The target is a bacterial deaminase, or possibly one domain of it, and the binder is a nanobody.

Target sequence: MTKKDKTYFNAARAVSEMSDFEKHHIGCVVVYGHRIISSGCNIMKTHPLQKELNKERFDGDTNHFLHAETSALLPLINRKDINWKDVQVYIYREWKDGTKAISKPCPGCRKLIKSLGIKKINYTTDNGYIQETFD

Starting nanobody: QVQLVESGGGLVQPGGRLRLSCAASGFSLADKAVQWYRQSPGTERELVAAIIMVAGFGDYGDSVKGRFTISRDNAKTTVYLEMNSLKPEDTATYYCSARYEGTRYWGRGTQVTVSS

Co-folded model of the target and the binder:
Amino acid sequence: MTKKDKTYFNAARAVSEMSDFEKHHIGCVVVYGHRIISSGCNIMKTHPLQKELNKERFDGDTNHFLHAETSALLPLINRKDINWKDVQVYIYREWKDGTKAISKPCPGCRKLIKSLGIKKINYTTDNGYIQETFD
Amino acid sequence: QVQLVESGGGLVQPGGRLRLSCAASGFSLADKAVQWYRQSPGTERELVAAIIMVAGFGDYGDSVKGRFTISRDNAKTTVYLEMNSLKPEDTATYYCSARYEGTRYWGRGTQVTVSS
Repeated sequence: MTKKDKTYFNAARAVSEMSDFEKHHIGCVVVYGHRIISSGCNIMKTHPLQKELNKERFDGDTNHFLHAETSALLPLINRKDINWKDVQVYIYREWKDGTKAISKPCPGCRKLIKSLGIKKINYTTDNGYIQETFD
Repeated sequence: QVQLVESGGGLVQPGGRLRLSCAASGFSLADKAVQWYRQSPGTERELVAAIIMVAGFGDYGDSVKGRFTISRDNAKTTVYLEMNSLKPEDTATYYCSARYEGTRYWGRGTQVTVSS
């Protein structure tokens, strides 16, 4: 994990603490051109895009609250000045007590990320971090 | 004693400028996201701006984009909200907020009044 990767995970952690969820906090930063261009956390607010993405899930979630990834990417979806293959996403999850947790994107959020053309995602595990590259 | 302290509010004419400051005591802001909220009587608190302190990245509510700038000092101890082109609808109490050890803290607020 590079020094820049650590900086972006630290930024995603700071964003996670903005979450209004009770049990777990997830933060996401979107990086382009070696700088953060958007951020978002999991929010107890519904959105039609999240509802559509949730069709990839089994659990029948009817709330469709915004995930951190969706919150961070929504402002950018219609931007035409982004070369999406050069975008990276950093996702940090923690429990209410501050301990790190797995933040692997759900199937819906993974579909969104791939459909935009993003090739590289970075997320937390219980004991570390994973960098995943899509072909 | 954990607290957040805002300063810099006041009375200003439409089109005017103000700079708000926020500092913490009892904890460090350096690894936090820090938010400015505002609230007028009879309304819910509205998120105005937020800054990721480690990165200096700021984001804004739609009603203030292009007019307000959130920033911090190099030492990451103070957060600023620079308010330009102020309008009467910006009249509110402005609160600084951050989460520390699972708890969200709020300052007492600083009053901004935009009036002829």

The site centers on a target helix carrying A11, A14, V15, E17 and M18, with the loop at S19 and strand residues H25 and I36 to S38 nearby. Residues are numbered sequentially along each chain, not by an antibody scheme. All structures and effects on binding here are computed rather than measured. Mutations are always in the nanobody, and each variant is compared with the working design, the best one so far.

What happens with D31L, which replaces an acidic CDR1 residue with a hydrophobic one?

Prediction: The mutation is strongly damaging. D31 only grazes target A14, yet with leucine the nanobody has no reliable modelled position on the target. So slight a contact does not explain the loss.

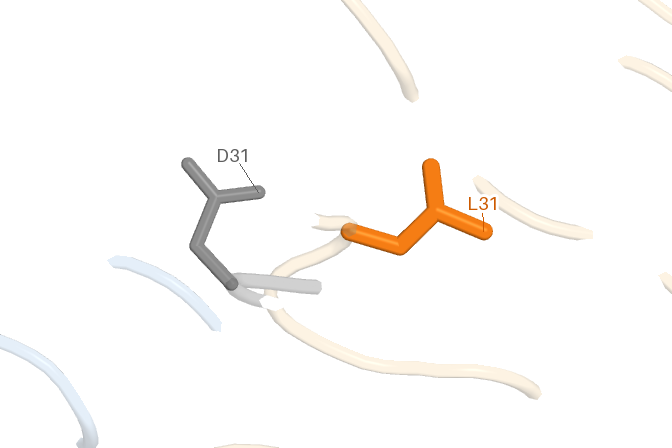
D31L, with the variant laid onto the earlier pose and the old side chain gray, the new one orange; target residues, blue in these close-ups, are too distant to be drawn. Only one of the repeated predictions is pictured each time, with dashes for its possible hydrogen bonds; some don't hold up in repeat predictions, and the text doesn't count them.

How does F57I, in CDR2, fare?

Prediction: It does severe damage. F57 lies against target I36, I37 and S38, and the isoleucine variant finds no convincing binding mode. Both residues are hydrophobic, so shape may be the issue: a flat ring can cover a strand in a way that a branched chain cannot.

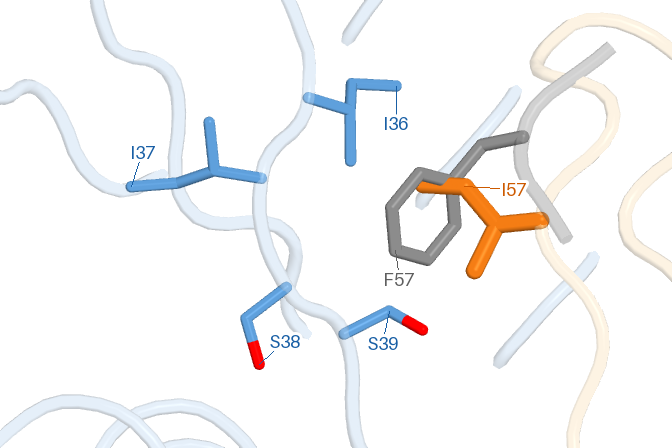
F57I beside target I36, I37, S38 and S39.

What follows from R99N/R104Y, a pair of mutations in CDR3?

Prediction: Together they are highly damaging. R99 hydrogen-bonds to the backbone of target E17 and S19 and rests against E17 and H25, while R104 also bonds to the E17 backbone. The variant cannot be placed reliably. Arginine's reach and charge plausibly suit the exposed carbonyls at a helix end, but the two mutations cannot be judged separately here.

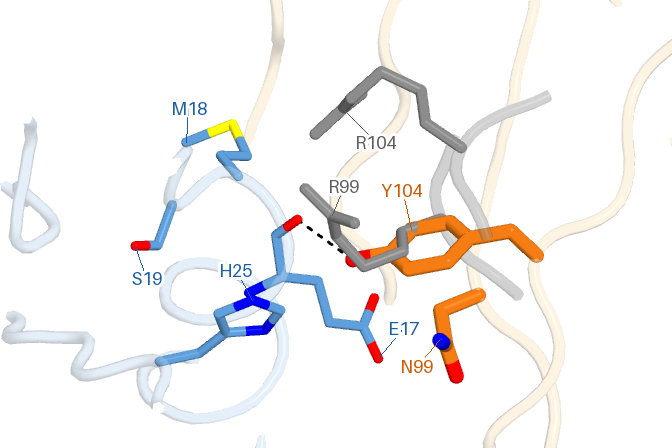
R99N/R104Y with target E17, M18, S19 and H25.

What does K32S do in CDR1?

Prediction: Heavy damage results, and the binding mode becomes uncertain. K32 only brushes target A14 and E17, which offers little explanation. A long, positive side chain near the acidic E17 may contribute more than those light contacts suggest.

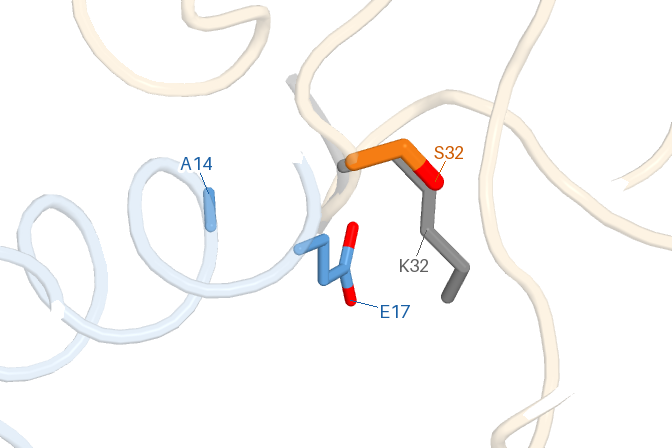
K32S near target A14 and E17.

How does I52S/G102I, spanning CDR2 and CDR3, compare?

Prediction: This variant is very damaging and has no dependable placement. I52 sits against target A11 and V15, whereas G102 just skims target K96. Serine may leave a nonpolar patch uncovered, or isoleucine may crowd CDR3, or both.

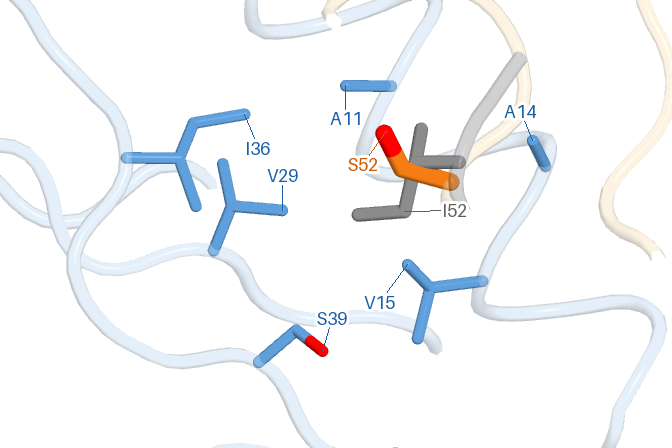
I52S, with the variant laid onto the earlier pose, among target A11, A14, V15, V29, I36 and S39.

What is the effect of R99L on its own?

Prediction: It is severely damaging, leaving no credible model of the complex. Leucine's side chain cannot supply the hydrogen bonds that R99 makes to the backbone of target E17 and S19. Since the variant with the shorter asparagine also fares badly, this position probably needs both length and hydrogen-bond donors.

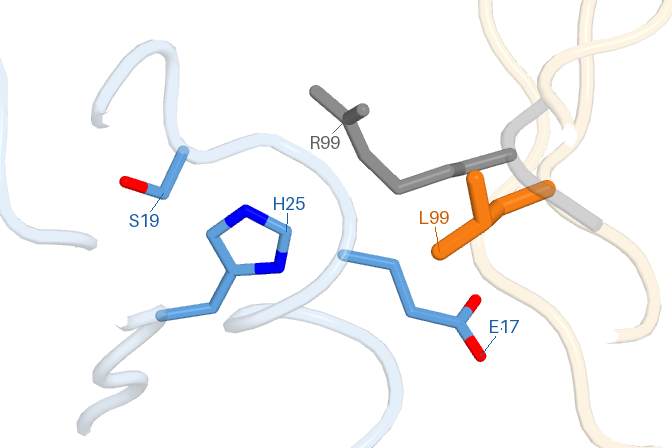
R99L with target E17, S19 and H25.

What comes of A50W, which puts a large ring into CDR2?

Prediction: The mutation is advantageous, and the variant becomes the working design. Alanine and tryptophan both contact target M18, so the partner stays the same. The likely gain is fuller coverage, because methionine's flexible, sulfur-containing chain settles well against an aromatic face.

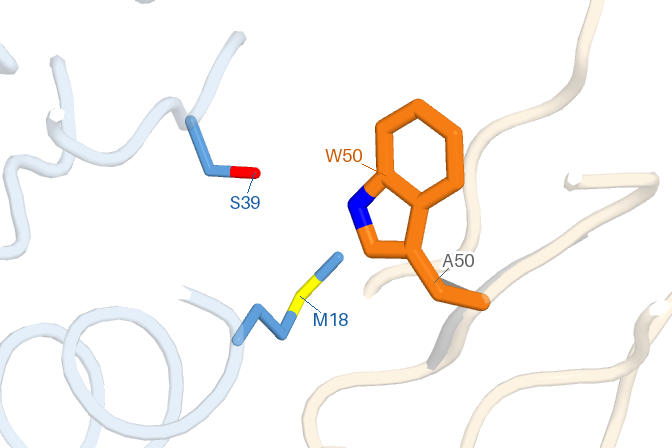
A50W beside target M18 and S39.

With W50 in place, how does G102R fare in CDR3?

Prediction: This is advantageous and joins A50W in the working design. Glycine hardly reaches target K96, but arginine hydrogen-bonds to the backbone of target W95 and K96 and lies along K96 and D97. Its length seems to bring another target loop into the interface, and its charge may suit the acidic residues there.

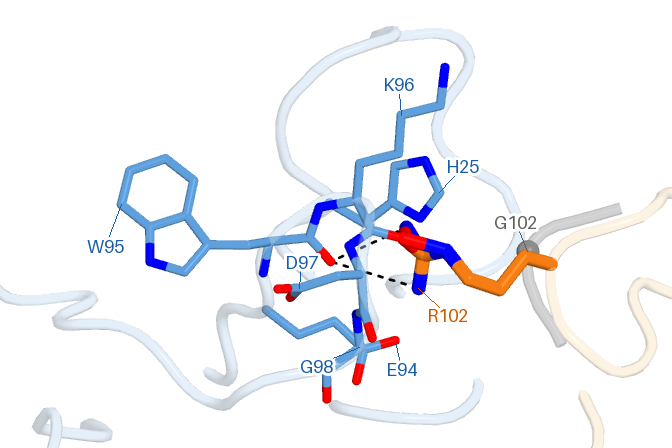
G102R with target H25 and the stretch from E94 to G98.

What happens with A55F/R104K, in CDR2 and CDR3?

Prediction: The pair is strongly damaging, with no settled binding mode. A55 makes only glancing contact with target I36, and R104 hydrogen-bonds to the backbone of target E17. Phenylalanine might not fit, and lysine, though still positive, is shorter and has a different bonding geometry. Either mutation could be responsible.

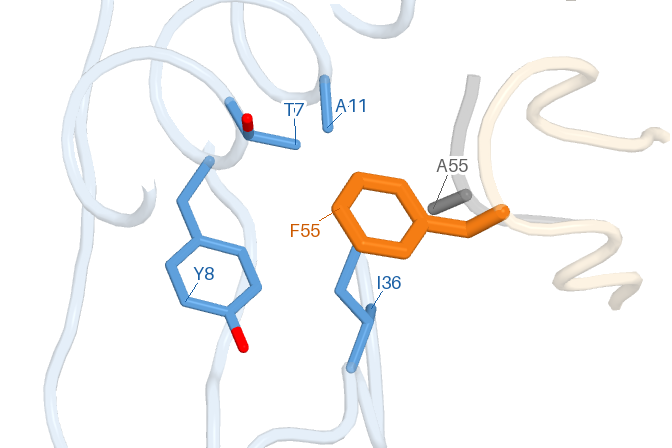
A55F near target T7, Y8, A11 and I36.

What about A33P/V54T, in CDR1 and CDR2?

Prediction: The damage is large, and the nanobody's position becomes unclear. A33 nestles against target A14 and M18, and V54 against target A11. Proline constrains the backbone and removes its NH, while threonine puts a hydroxyl into a nonpolar contact. Each could disturb the fit along the helix, but neither is tested alone.

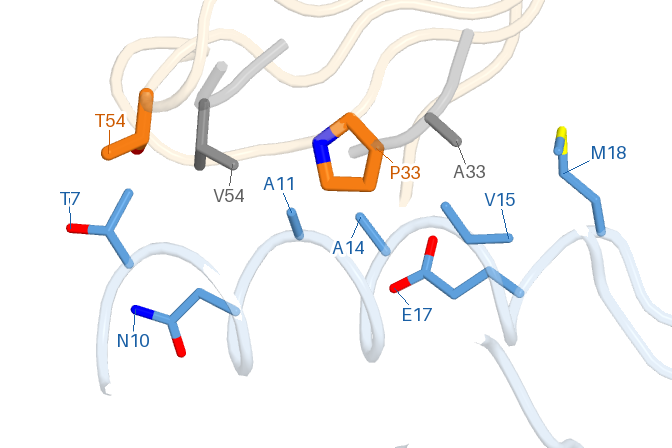
A33P/V54T with target T7, N10, A11, A14, V15, E17 and M18.

How does D31N, which exchanges an acid for its amide, compare?

Prediction: It is tolerated, with no clear change, so the working design keeps D31. In this design, D31 forms a salt bridge with target R13 and also hydrogen-bonds to it through its own backbone. Asparagine loses the salt bridge but keeps the hydrogen bond. Given the earlier leucine result, a small polar side chain appears to matter more than charge.

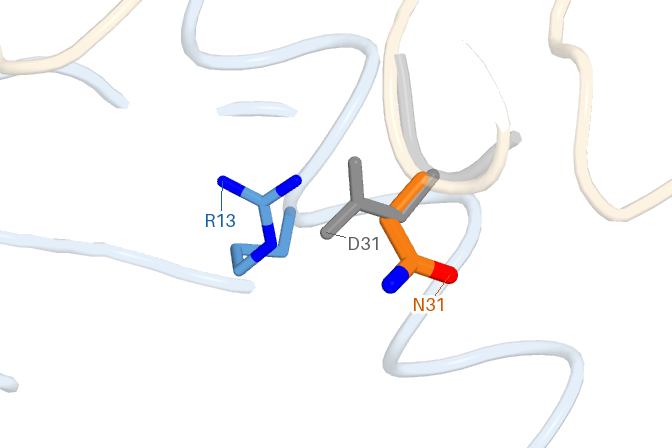
D31N beside target R13.

What does V54Y do on its own?

Prediction: It is damaging. Valine contacts target A11, whereas tyrosine contacts target T7, a turn earlier along the helix. The ring may be too large for valine's place, and its new contact apparently does not make up for the old one.

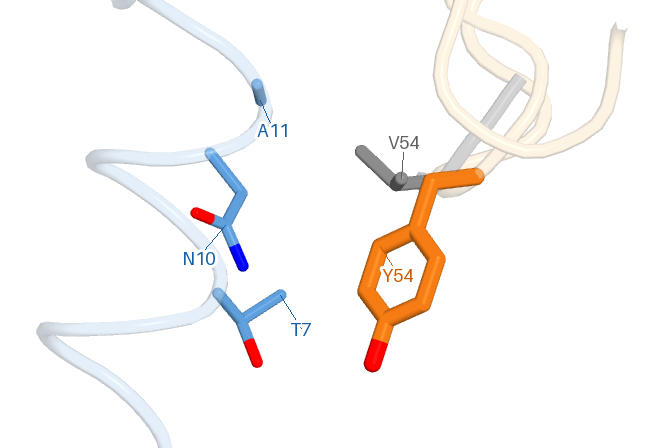
V54Y with target T7, N10 and A11.

What is the effect of W50I?

Prediction: The mutation is severely damaging. Isoleucine still touches target M18, but contacts shift elsewhere. Nanobody K32 loses its salt bridge with target E17, and R99 leaves target H25. R102 moves off target D97, gaining a hydrogen bond to H25 and a salt bridge with E94. Tryptophan outperforms both alanine and isoleucine, suggesting that its broad ring helps seat the whole nanobody.

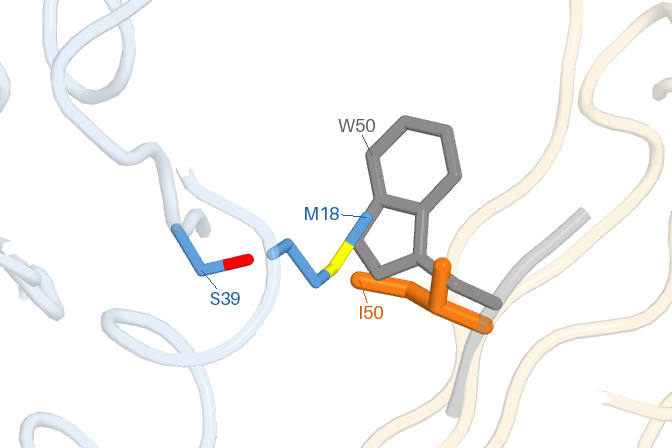
W50I beside target M18 and S39.

What follows from R102E, a charge reversal in CDR3?

Prediction: Reversing the charge is damaging. Glutamate still rests against target K96, but the hydrogen bonds to the W95 and K96 backbone disappear, as does the contact with D97. Glutamate cannot donate to backbone carbonyls, and target E94 and D97 may repel it.

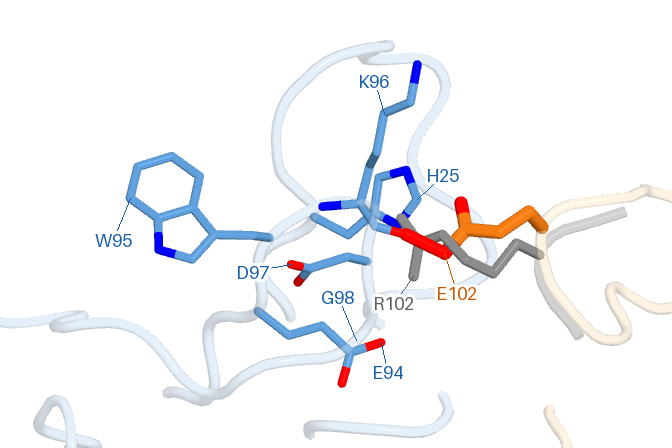
R102E with target H25 and the stretch from E94 to G98.

How does F57H/E101Q, in CDR2 and CDR3, fare?

Prediction: The combination is advantageous, and both mutations enter the working design. F57 lies along target I36 to S39. Histidine keeps contact with I36 and I37 and adds a hydrogen bond to the I36 backbone. Elsewhere, nanobody I52 reaches target I36, and D59 hydrogen-bonds to both the backbone and side chain of target S39, while R104 loses its bond to the E17 backbone.

Unlike isoleucine, histidine retains a flat ring, and its nitrogens may suit the strand's edge. Position 101 has no lasting target contact before or after, but removing its charge could still matter, so the credit belongs to the pair.

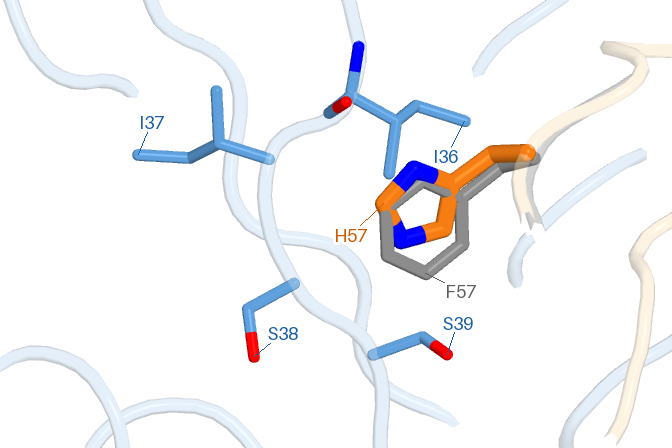
F57H beside target I36, I37, S38 and S39.

What does D31L do in this background?

Prediction: It is strongly damaging again. D31's salt bridge and backbone hydrogen bond to target R13 vanish, and leucine makes no stable contact. Nanobody K32 trades its salt bridge with target E17 for contact with A14, A33 leaves target M18, and I52 leaves target I36. R104 regains its bond to the E17 backbone, but R102 comes close to the like-charged target R13. Because asparagine is tolerated, the cause is probably a poorly fitting hydrophobic side chain more than the lost charge.

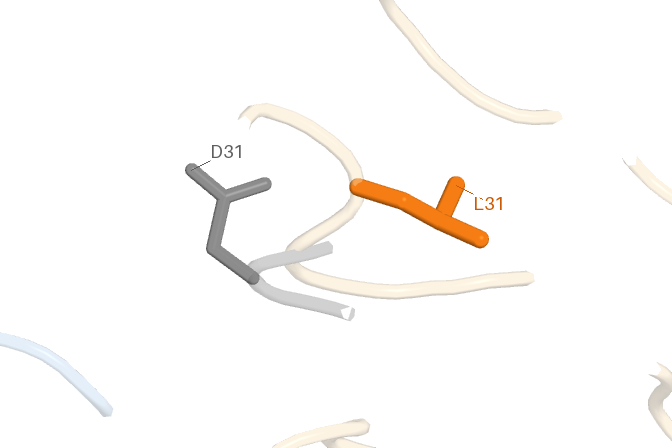
D31L, with the old binder laid onto the new pose and no target residue close enough to be drawn.

The best design overall carries A50W/F57H/E101Q/G102R. It has a confidently modelled interface and is predicted to bind far better than the starting nanobody.

Final nanobody: QVQLVESGGGLVQPGGRLRLSCAASGFSLADKAVQWYRQSPGTERELVAWIIMVAGHGDYGDSVKGRFTISRDNAKTTVYLEMNSLKPEDTATYYCSARYQRTRYWGRGTQVTVSS

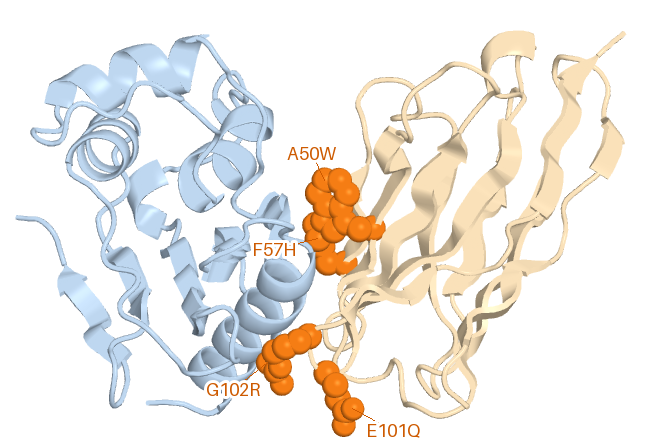
The whole final complex, with the target pale blue, the binder pale orange and the side chains that differ from the start as orange spheres.

Against this target, the predictions favor close nonpolar coverage of the helix, surrounded by polar contacts. Target M18 is best served by a broad aromatic at nanobody position 50, flanked by A33 and Q35, and in the final model W50 also hydrogen-bonds to target S39. Nanobody I52 and the compact V54 cover target A11, with I52 extending to V15 and I36. Along the target strand, the favored design has a polar ring at 57, accompanied by Q101 in CDR3, and D59 bonding to S39.

Around this core, the predictions favor a small polar residue at 31 facing target R13, and lysine at 32 opposite target E17. Arginine at 99 bonds to the target's E17 and S19 backbone and forms a salt bridge with D20. R104 also pairs with D20 and bonds to the M18 backbone, though it is never mutated alone. Arginine is preferred at 102, even if only its contact with target D97 remains in the final model.

The clearest things to avoid are leucine at 31 or 99, serine at 32, isoleucine at 50 or 57, tyrosine at 54 and glutamate at 102. Touching the right target residue is not enough: the predictions favor side chains whose shape and hydrogen bonding also fit it.